An aspartate near the start of the target chain sat amid the tip of a nanobody's CDR2 loop, which met it with both packing and hydrogen bonds. The target was a death-on-curing family toxin from a type II toxin-antitoxin system of a Chloroflexota bacterium. Beside the aspartate, its helices offered a hydrophobic patch edged with charged residues.

Target sequence: MAIYLTALDVEALHVFVMERTGNAPASLRDRALLESAVMRPQMAVHYANADLLAQCALLAVGISQAQAFVDGNKRTAFIAADVFLRANGCLFTEDPLEMARRLEAVASRGGSEEETTAGFAQCLRANVILSQFG

Starting nanobody: QVQLVESGGGLVQAGGSLRLSCAASGFTFSHNYMHWYRQAPGKEREWVAAIFPDPSNTHYADSVKGRFTISRDNAKNTVYLQMNSLKPEDTAVYYCNVWIYGEGFGLEDYWGQGTQVTVSS

Modelled complex:
């Protein structure tokens, strides 16, 4: 069973993201949206038999597109994906900044949420390896 | 400078209890992912437990579930490992580990020097 982030875990990541850019932490616009986003991976296992990387893509897209925070949603989504993978025994094979650029390029294509999620999962499958948990 | 200092190790009889502490400094404690690992003589270092920024989000290796409890006190910048019902196979050096965001977006590992736990039969 995979290790999952809670909404409080993601809020802590968002604080880190905002402090790194010299901004005050942005308030949550809607906690229910964040709670829904963090549950998407578990629901996809139950209803769609999603593998770990599909779950990671759902988490990232969920945080980024739900706009649960006033600011910093995309950066928070990337860092949450990184933490989720690492907690589950996976690491990026590329430099984190390059991975962020690749994922942003997928998001910029202007497709549906489903298309963006599939693109993220494809990018992850090409760029993730097992680590010390595996 | 990131520092992790473990304490609370010692010699204990099987069935006994110990509480390990990991005092942290040099980073914003509440934003981090804390872990305990252990390494027995002649074995690879193995993961024992994790606690996330949400202190209710805790995880354990199967070998310690039900016997060990990880917790954190953000006011004291300290992570704890309560070890109950200790067995000789729990004998190891126990290490505290933290994931801290480095430059850019990457998470980096930092380790303490470890504390010895010895469980006699």
């Amino acid at each position: 069973m995979a290790i999952y982030l809670t909404a409080l875990d993601v809020e802590a990541l968002h604080v880190f993201v905002m402090e790194r850019t010299g901004n005050a932490p942005a308030s949550l616009r809607d906690r229910a949206l964040l709670e829904s986003a963090v549950m998407r991976p578990q629901m996809a296992v139950h209803y769609a038999n999603a593998d770990l990387l599909a779950q990671c893509a759902l988490l990232a897209v969920g945080i980024s597109q739900a706009q649960a925070f006033v600011d910093g949603n995309k950066r928070t989504a990337f860092i949450a994906a990184d933490v989720f993978l690492r907690a589950n025994g996976c690491l990026f094979t590329e430099d984190p900044l390059e991975m962020a650029r690749r994922l942003e390029a997928v998001a910029s294509r202007g497709g549906s949420e489903e298309e963006t999620t599939a693109g993220f999962a494809q990018c992850l499958r090409a760029n993730v390896i097992l680590s010390q948990f595996g | 400078q990131v520092q992790l200092v473990e304490s609370g190790g010692g010699l204990v009889q099987a069935g006994g209890s110990l509480r390990l502490s990991c005092a942290a400094s040099g980073f914003t404690f509440s934003h981090n992912y804390m872990h305990w690992y252990r390494q027995a003589p002649g074995k690879e270092r193995e993961w024992v437990a994790a606690i996330f920024p949400d202190p209710s989000n805790t995880h354990y290796a199967d070998s310690v579930k039900g016997r060990f409890t990880i917790s954190r006190d953000n006011a004291k910048n300290t992570v704890y490992l309560q070890m109950n019902s200790l067995k000789p196979e729990d004998t190891a050096v126990y290490y505290c580990n933290v994931w801290i965001y480095g430059e850019g977006f990457g998470l980096e590992d930092y380790w303490g020097q470890g504390t010895q736990v010895t469980v006699s039969s």

Nothing was measured: all structures and outcomes here were computed by a predictive model. Each trial made swaps in the template, the best nanobody so far. Numbering is sequential along each chain, not an antibody scheme.

## Trial 1: W99I

Trp99 in CDR3 rested against the target's Arg86 and Ala87. With isoleucine, predicted affinity was much lower. Ile99 found no lasting contact, and binder Leu107 lost its backbone hydrogen bond to Arg86, suggesting that the broad ring both covered the target and braced the loop.

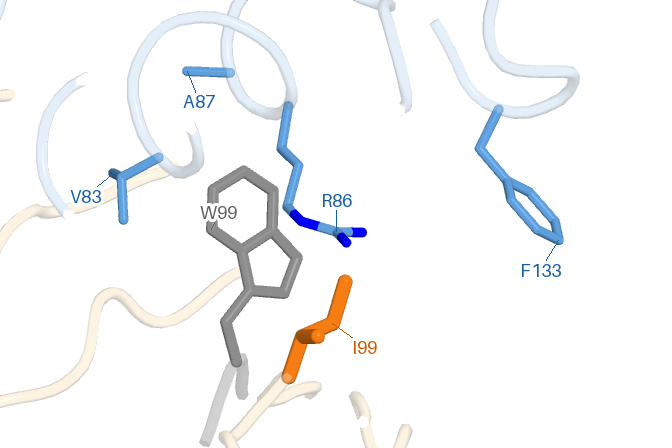
W99I, with the old side chain in gray, the new one in orange, and target Val83, Arg86, Ala87 and Phe133 in blue. In every panel, a dashed line is a polar contact in that particular model; the description keeps to bonds found in a majority of the models.

## Trial 2: P53G+G106D

Pro53 in CDR2 lay against target Asp9 and Ala12, while Gly106 in CDR3 just grazed target Pro96. The calculation strongly disfavored the pair. Gly53 traded its packing for a backbone hydrogen bond to Asp9, and Asp106 leaned on Pro96. A looser CDR2 or an acid near target Asp95 could have been responsible.

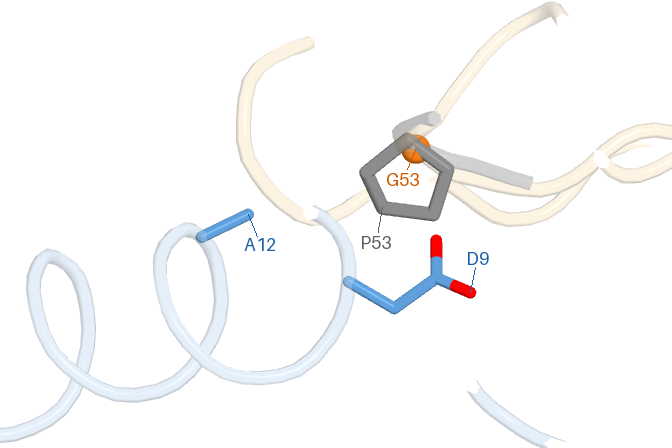
P53G beside target Asp9 and Ala12.

## Trial 3: Y33F

In CDR1, Tyr33 touched target Leu13 and Val83. Removing its hydroxyl made the modelled interaction stronger, and Y33F entered the template. Phe33 kept both contacts and added target Leu5, probably because a wholly nonpolar ring suited these three aliphatic side chains.

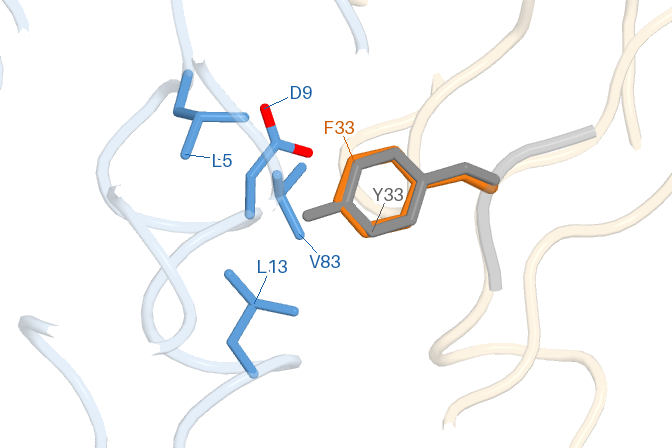
Y33F among target Leu5, Asp9, Leu13 and Val83.

## Trial 4: P53L+Y101F

Pro53 met target Asp9 and Ala12. Tyr101 in CDR3 covered target Ile79 and Val83, with a hydrogen bond to Asp82 and a backbone one to Arg20. Predicted affinity hardly moved, so the template stayed.

Leu53 reached target Ala12 and Leu13 and made a backbone hydrogen bond to Asp9. Phe101 lost the Asp82 bond but gained target Leu13 and Phe16. Binder His31 and Phe33 gave up contacts, perhaps cancelling the gains.

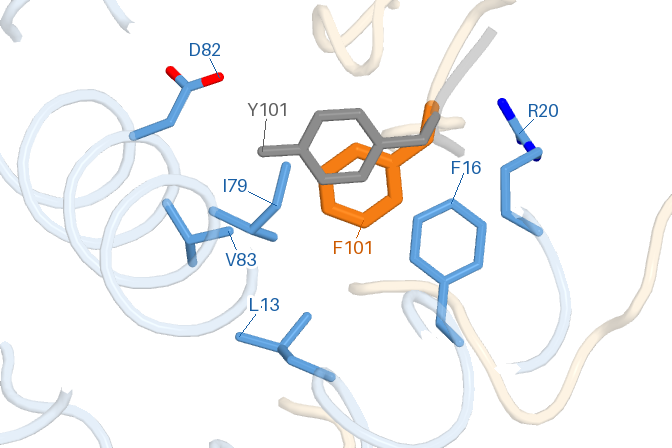
Y101F with target Leu13, Phe16, Arg20, Ile79, Asp82 and Val83.

## Trial 5: H31F

His31 in CDR1 sat on target Ala12 and Val15. Phenylalanine was about level by the score and was not kept. It held Ala12 and exchanged Val15 for target Phe16, apparently an even trade.

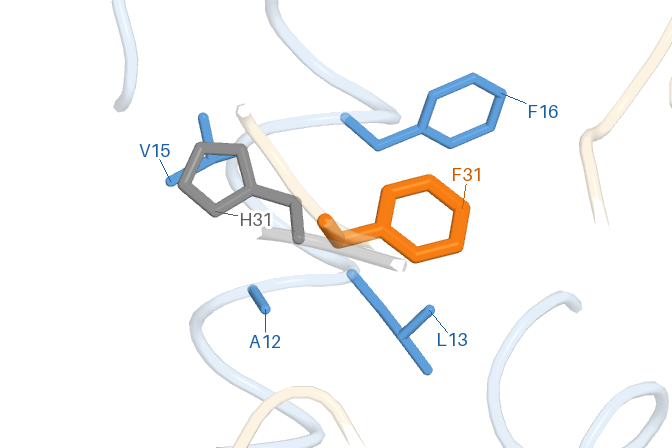
H31F near target Ala12, Leu13, Val15 and Phe16.

## Trial 6: F33W+N57L

Phe33 nestled among target Leu5, Leu13 and Val83. Asn57 in CDR2 touched target Thr6 and hydrogen-bonded to Asp9 and the Tyr4 backbone. This variant was far inferior by the score, and the model could not place it reliably. Crowding by tryptophan and leucine's lack of hydrogen-bonding groups were both plausible causes.

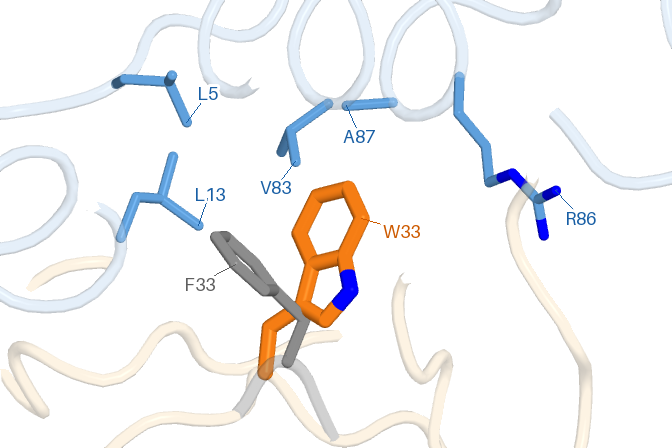
F33W laid onto the earlier design's pose, with target Leu5, Leu13 and Val83.

## Trial 7: N57Y+Y101I

Both original side chains made hydrogen bonds, Asn57 to target Tyr4 and Asp9, and Tyr101 to target Asp82. Replacing them left the modelled interaction much weaker. Tyr57 retained only target Thr6, while Ile101 lay against target Phe16, Val17, Arg20 and Ile79. The fresh packing seemingly could not repay the lost bonds, though neither swap could be blamed alone.

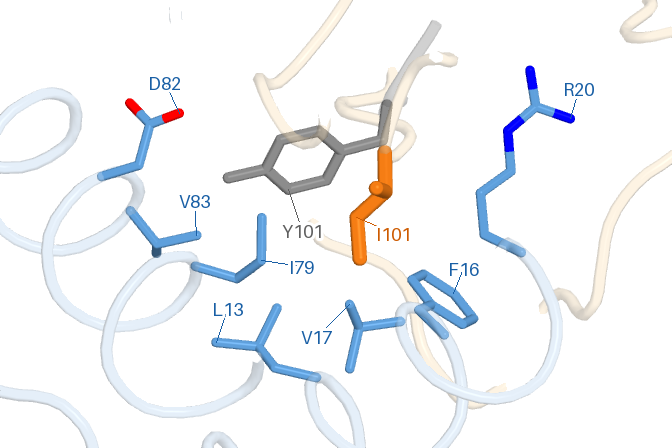
Y101I amid target Phe16, Val17, Arg20, Ile79 and Asp82.

## Trial 8: Y101F

This single swap removed the hydroxyl linking Tyr101 to target Asp82. The calculation had no real preference, and tyrosine stayed. Phe101 still covered target Ile79 and Val83 and added Leu13 and Phe16, so ring packing appeared to make up for the missing bonds to Asp82 and Arg20.

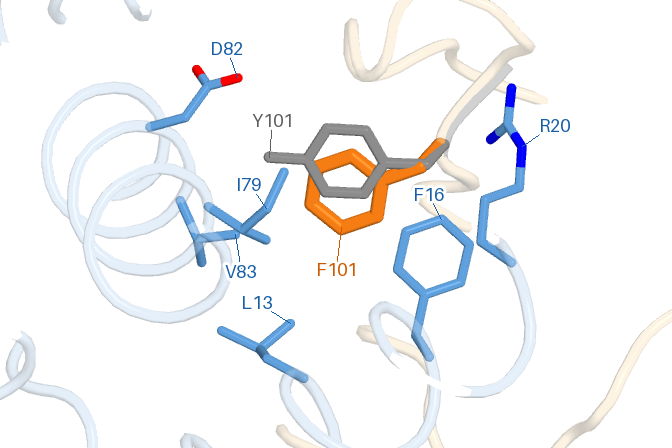
Y101F facing target Leu13, Phe16, Ile79, Asp82 and Val83.

## Trial 9: P53H

Histidine replaced the proline lying on target Asp9 and Ala12. Predicted affinity was lower. His53 kept Ala12 and made a backbone hydrogen bond to Asp9. Since leucine had been tolerated alongside Y101F, the trouble may have been histidine's polarity or shape more than the loss of proline.

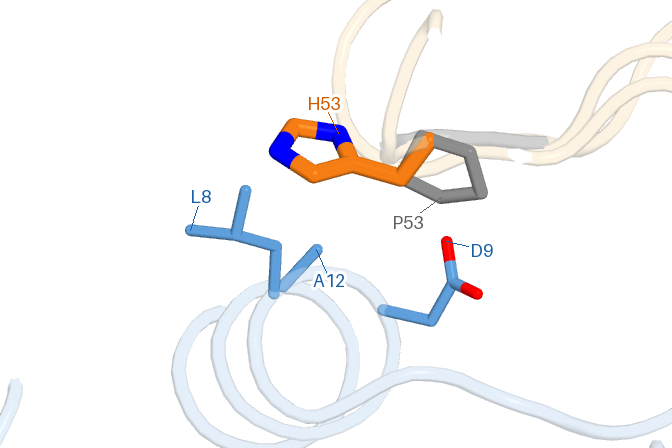
P53H next to target Leu8, Asp9 and Ala12.

## Trial 10: N57Y+H59L

Asn57 bridged target Tyr4 and Asp9, and its CDR2 neighbor His59 touched target Ile3. Together the swaps were heavily disfavored by the calculation. No dependable pose emerged to explain why, although tyrosine at 57 had already failed to reproduce asparagine's hydrogen bonds.

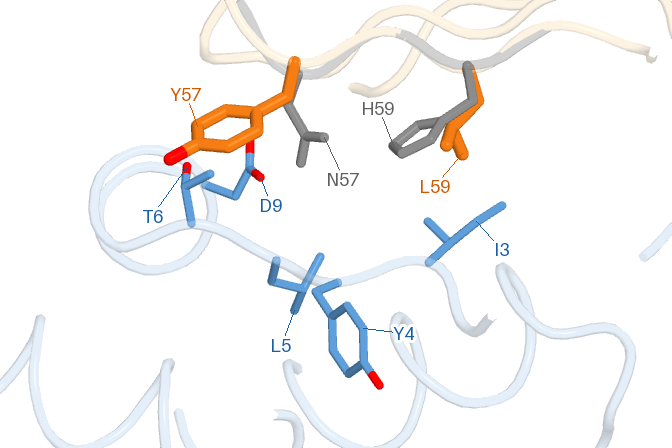
N57Y+H59L laid onto the earlier design's pose, by target Ile3, Tyr4, Thr6 and Asp9.

## Trial 11: N57S

Here Asn57 changed alone, putting its contacts with target Tyr4, Thr6 and Asp9 to the test. Serine was inferior by the score. It preserved only the Asp9 hydrogen bond, probably being too short to reach the Tyr4 backbone as well.

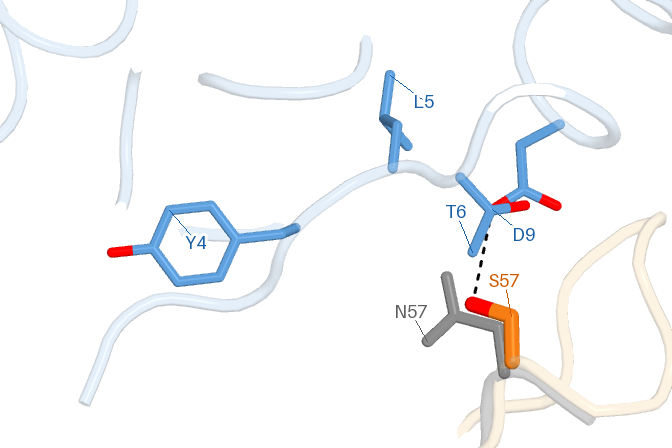
N57S with target Tyr4, Leu5, Thr6 and Asp9.

## Trial 12: H31L+G106R

His31 rested on target Ala12 and Val15, and Gly106 scarcely reached target Pro96. Predicted affinity was higher, and both swaps joined Y33F in the template.

Leu31 covered the same two residues with a nonpolar side chain. Arg106 lay against Pro96 and formed a salt bridge with target Asp95. Nearby, binder Tyr101 gained packing with target Asp82, and binder Phe105 with target Phe16. The charge pairing was an appealing explanation, but leucine could also have contributed.

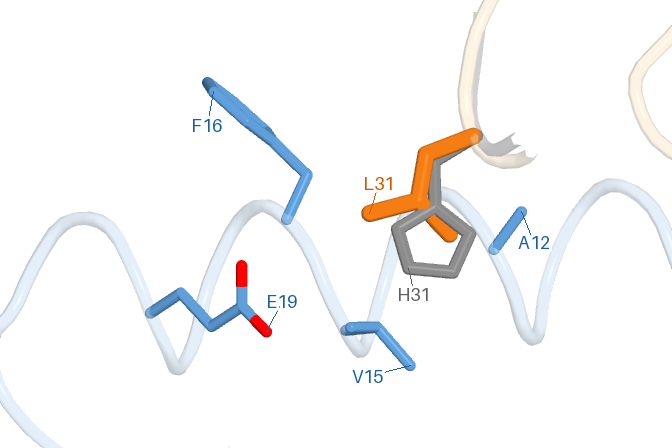
H31L beside target Ala12, Val15, Phe16 and Glu19.

## Trial 13: P53H+G104D

Pro53 contacted target Asp9 and Ala12, while Gly104 in CDR3 brushed target Arg20, Pro96 and Leu97. The modelled interaction got weaker. His53 behaved as before, Asp104 found no stable partner, and binder Leu31 and Phe105 slipped off target Val15 and Ile79, respectively. P53H had been disfavored alone, so the aspartate's role remained unclear.

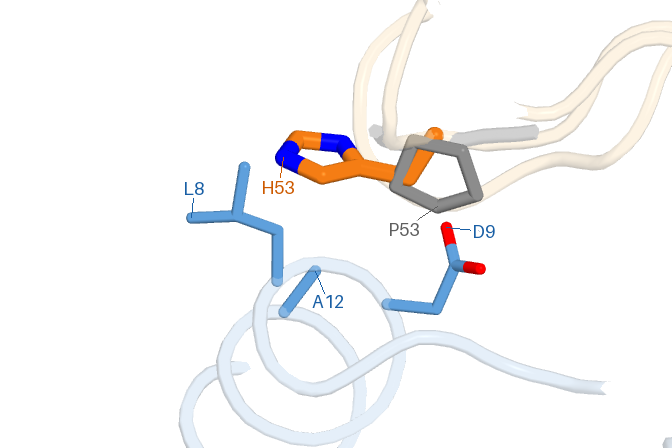
P53H against target Leu8, Asp9 and Ala12.

## Trial 14: L31D+Y101L

Leu31 covered target Ala12 and Val15, and Tyr101 fitted among target Phe16, Ile79, Asp82 and Val83. Predicted affinity was far lower, and the binder's placement became uncertain. A charge on a nonpolar surface, the loss of the aromatic ring, or both may have been the cause.

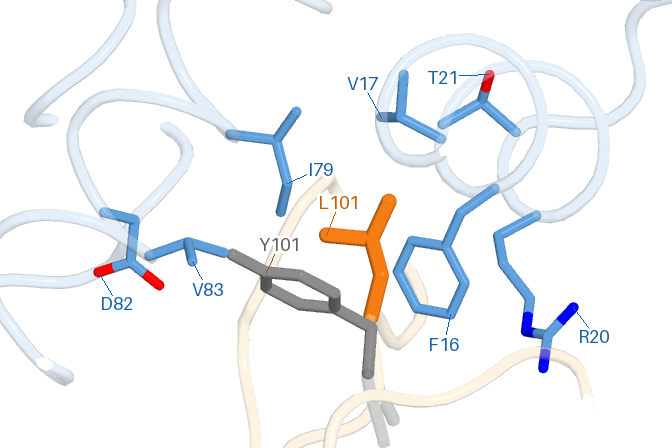
Y101L with target Phe16, Arg20, Ile79, Asp82 and Val83.

## Trial 15: F52Y

Phe52 in CDR2 lay across target Ile3, Leu5 and Asp9. Adding a hydroxyl was strongly disfavored by the calculation. The binder shifted position, leaving Tyr52 without a persistent contact. The original site presumably had no room, or no suitable partner, for a polar tip.

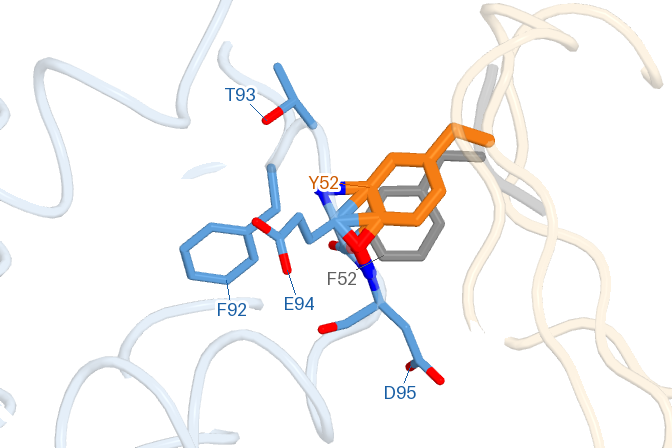
F52Y with the old binder laid onto the new pose, near target Phe92, Thr93, Glu94 and Asp95.

## Trial 16: G102D

Gly102 in CDR3 made a backbone hydrogen bond to target Arg20. With aspartate, the modelled interaction was essentially unchanged, and the template stood. That bond survived and binder Tyr101 gained a similar one, but no salt bridge appeared, which may explain why the charge added little.

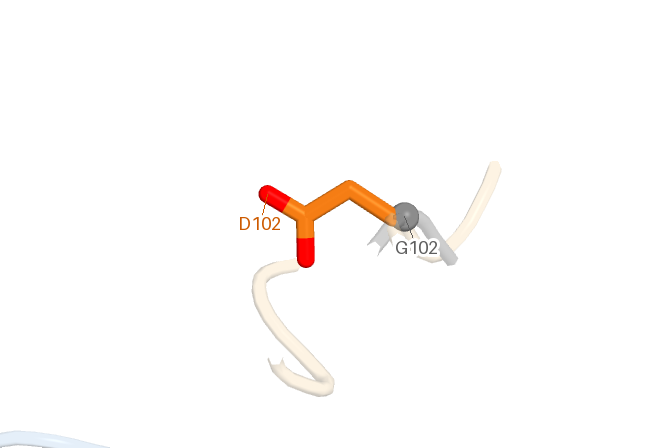
G102D, with no target residue near enough to be drawn.

## What the target wants

The best design carried H31L+Y33F+G106R. It was far superior to the start by the score, with a confidently predicted interface.

Final nanobody: QVQLVESGGGLVQAGGSLRLSCAASGFTFSLNFMHWYRQAPGKEREWVAAIFPDPSNTHYADSVKGRFTISRDNAKNTVYLQMNSLKPEDTAVYYCNVWIYGEGFRLEDYWGQGTQVTVSS

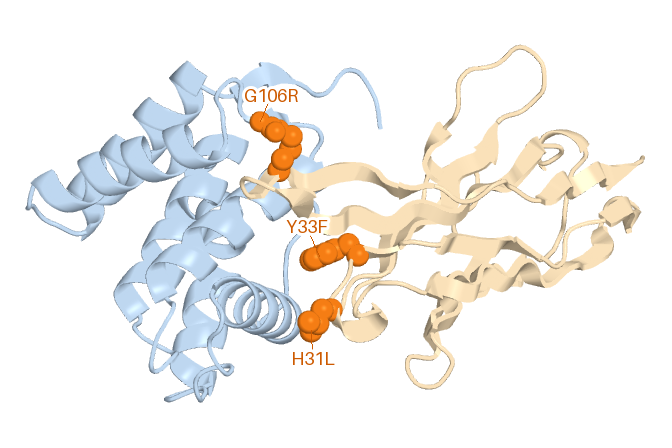
The final complex, with the target in pale blue, the binder in pale orange and the H31L+Y33F+G106R side chains as orange spheres.

The predictions favored nonpolar side chains on the target's hydrophobic face: binder Phe33 on Leu5, Leu13 and Val83, and binder Phe52 on Ile3 and Leu5. Around target Asp9, they favored Asn57, which also reached the target backbone, and Pro53, with leucine tolerated there in one pairing. In CDR3 they preferred the large Trp99 against target Arg86 and accepted either tyrosine or phenylalanine at 101. Leu31 on target Ala12 and Val15, and Arg106 opposite target Asp95, were favored as a pair.

The calculation argued against tyrosine at binder positions 33 and 52, histidine at 53, serine at 57 and isoleucine at 99. Acids at 31 or 106, tryptophan at 33, glycine at 53, bulky residues at 57 and aliphatic ones at 101 also looked worth avoiding, though that evidence came only from paired swaps.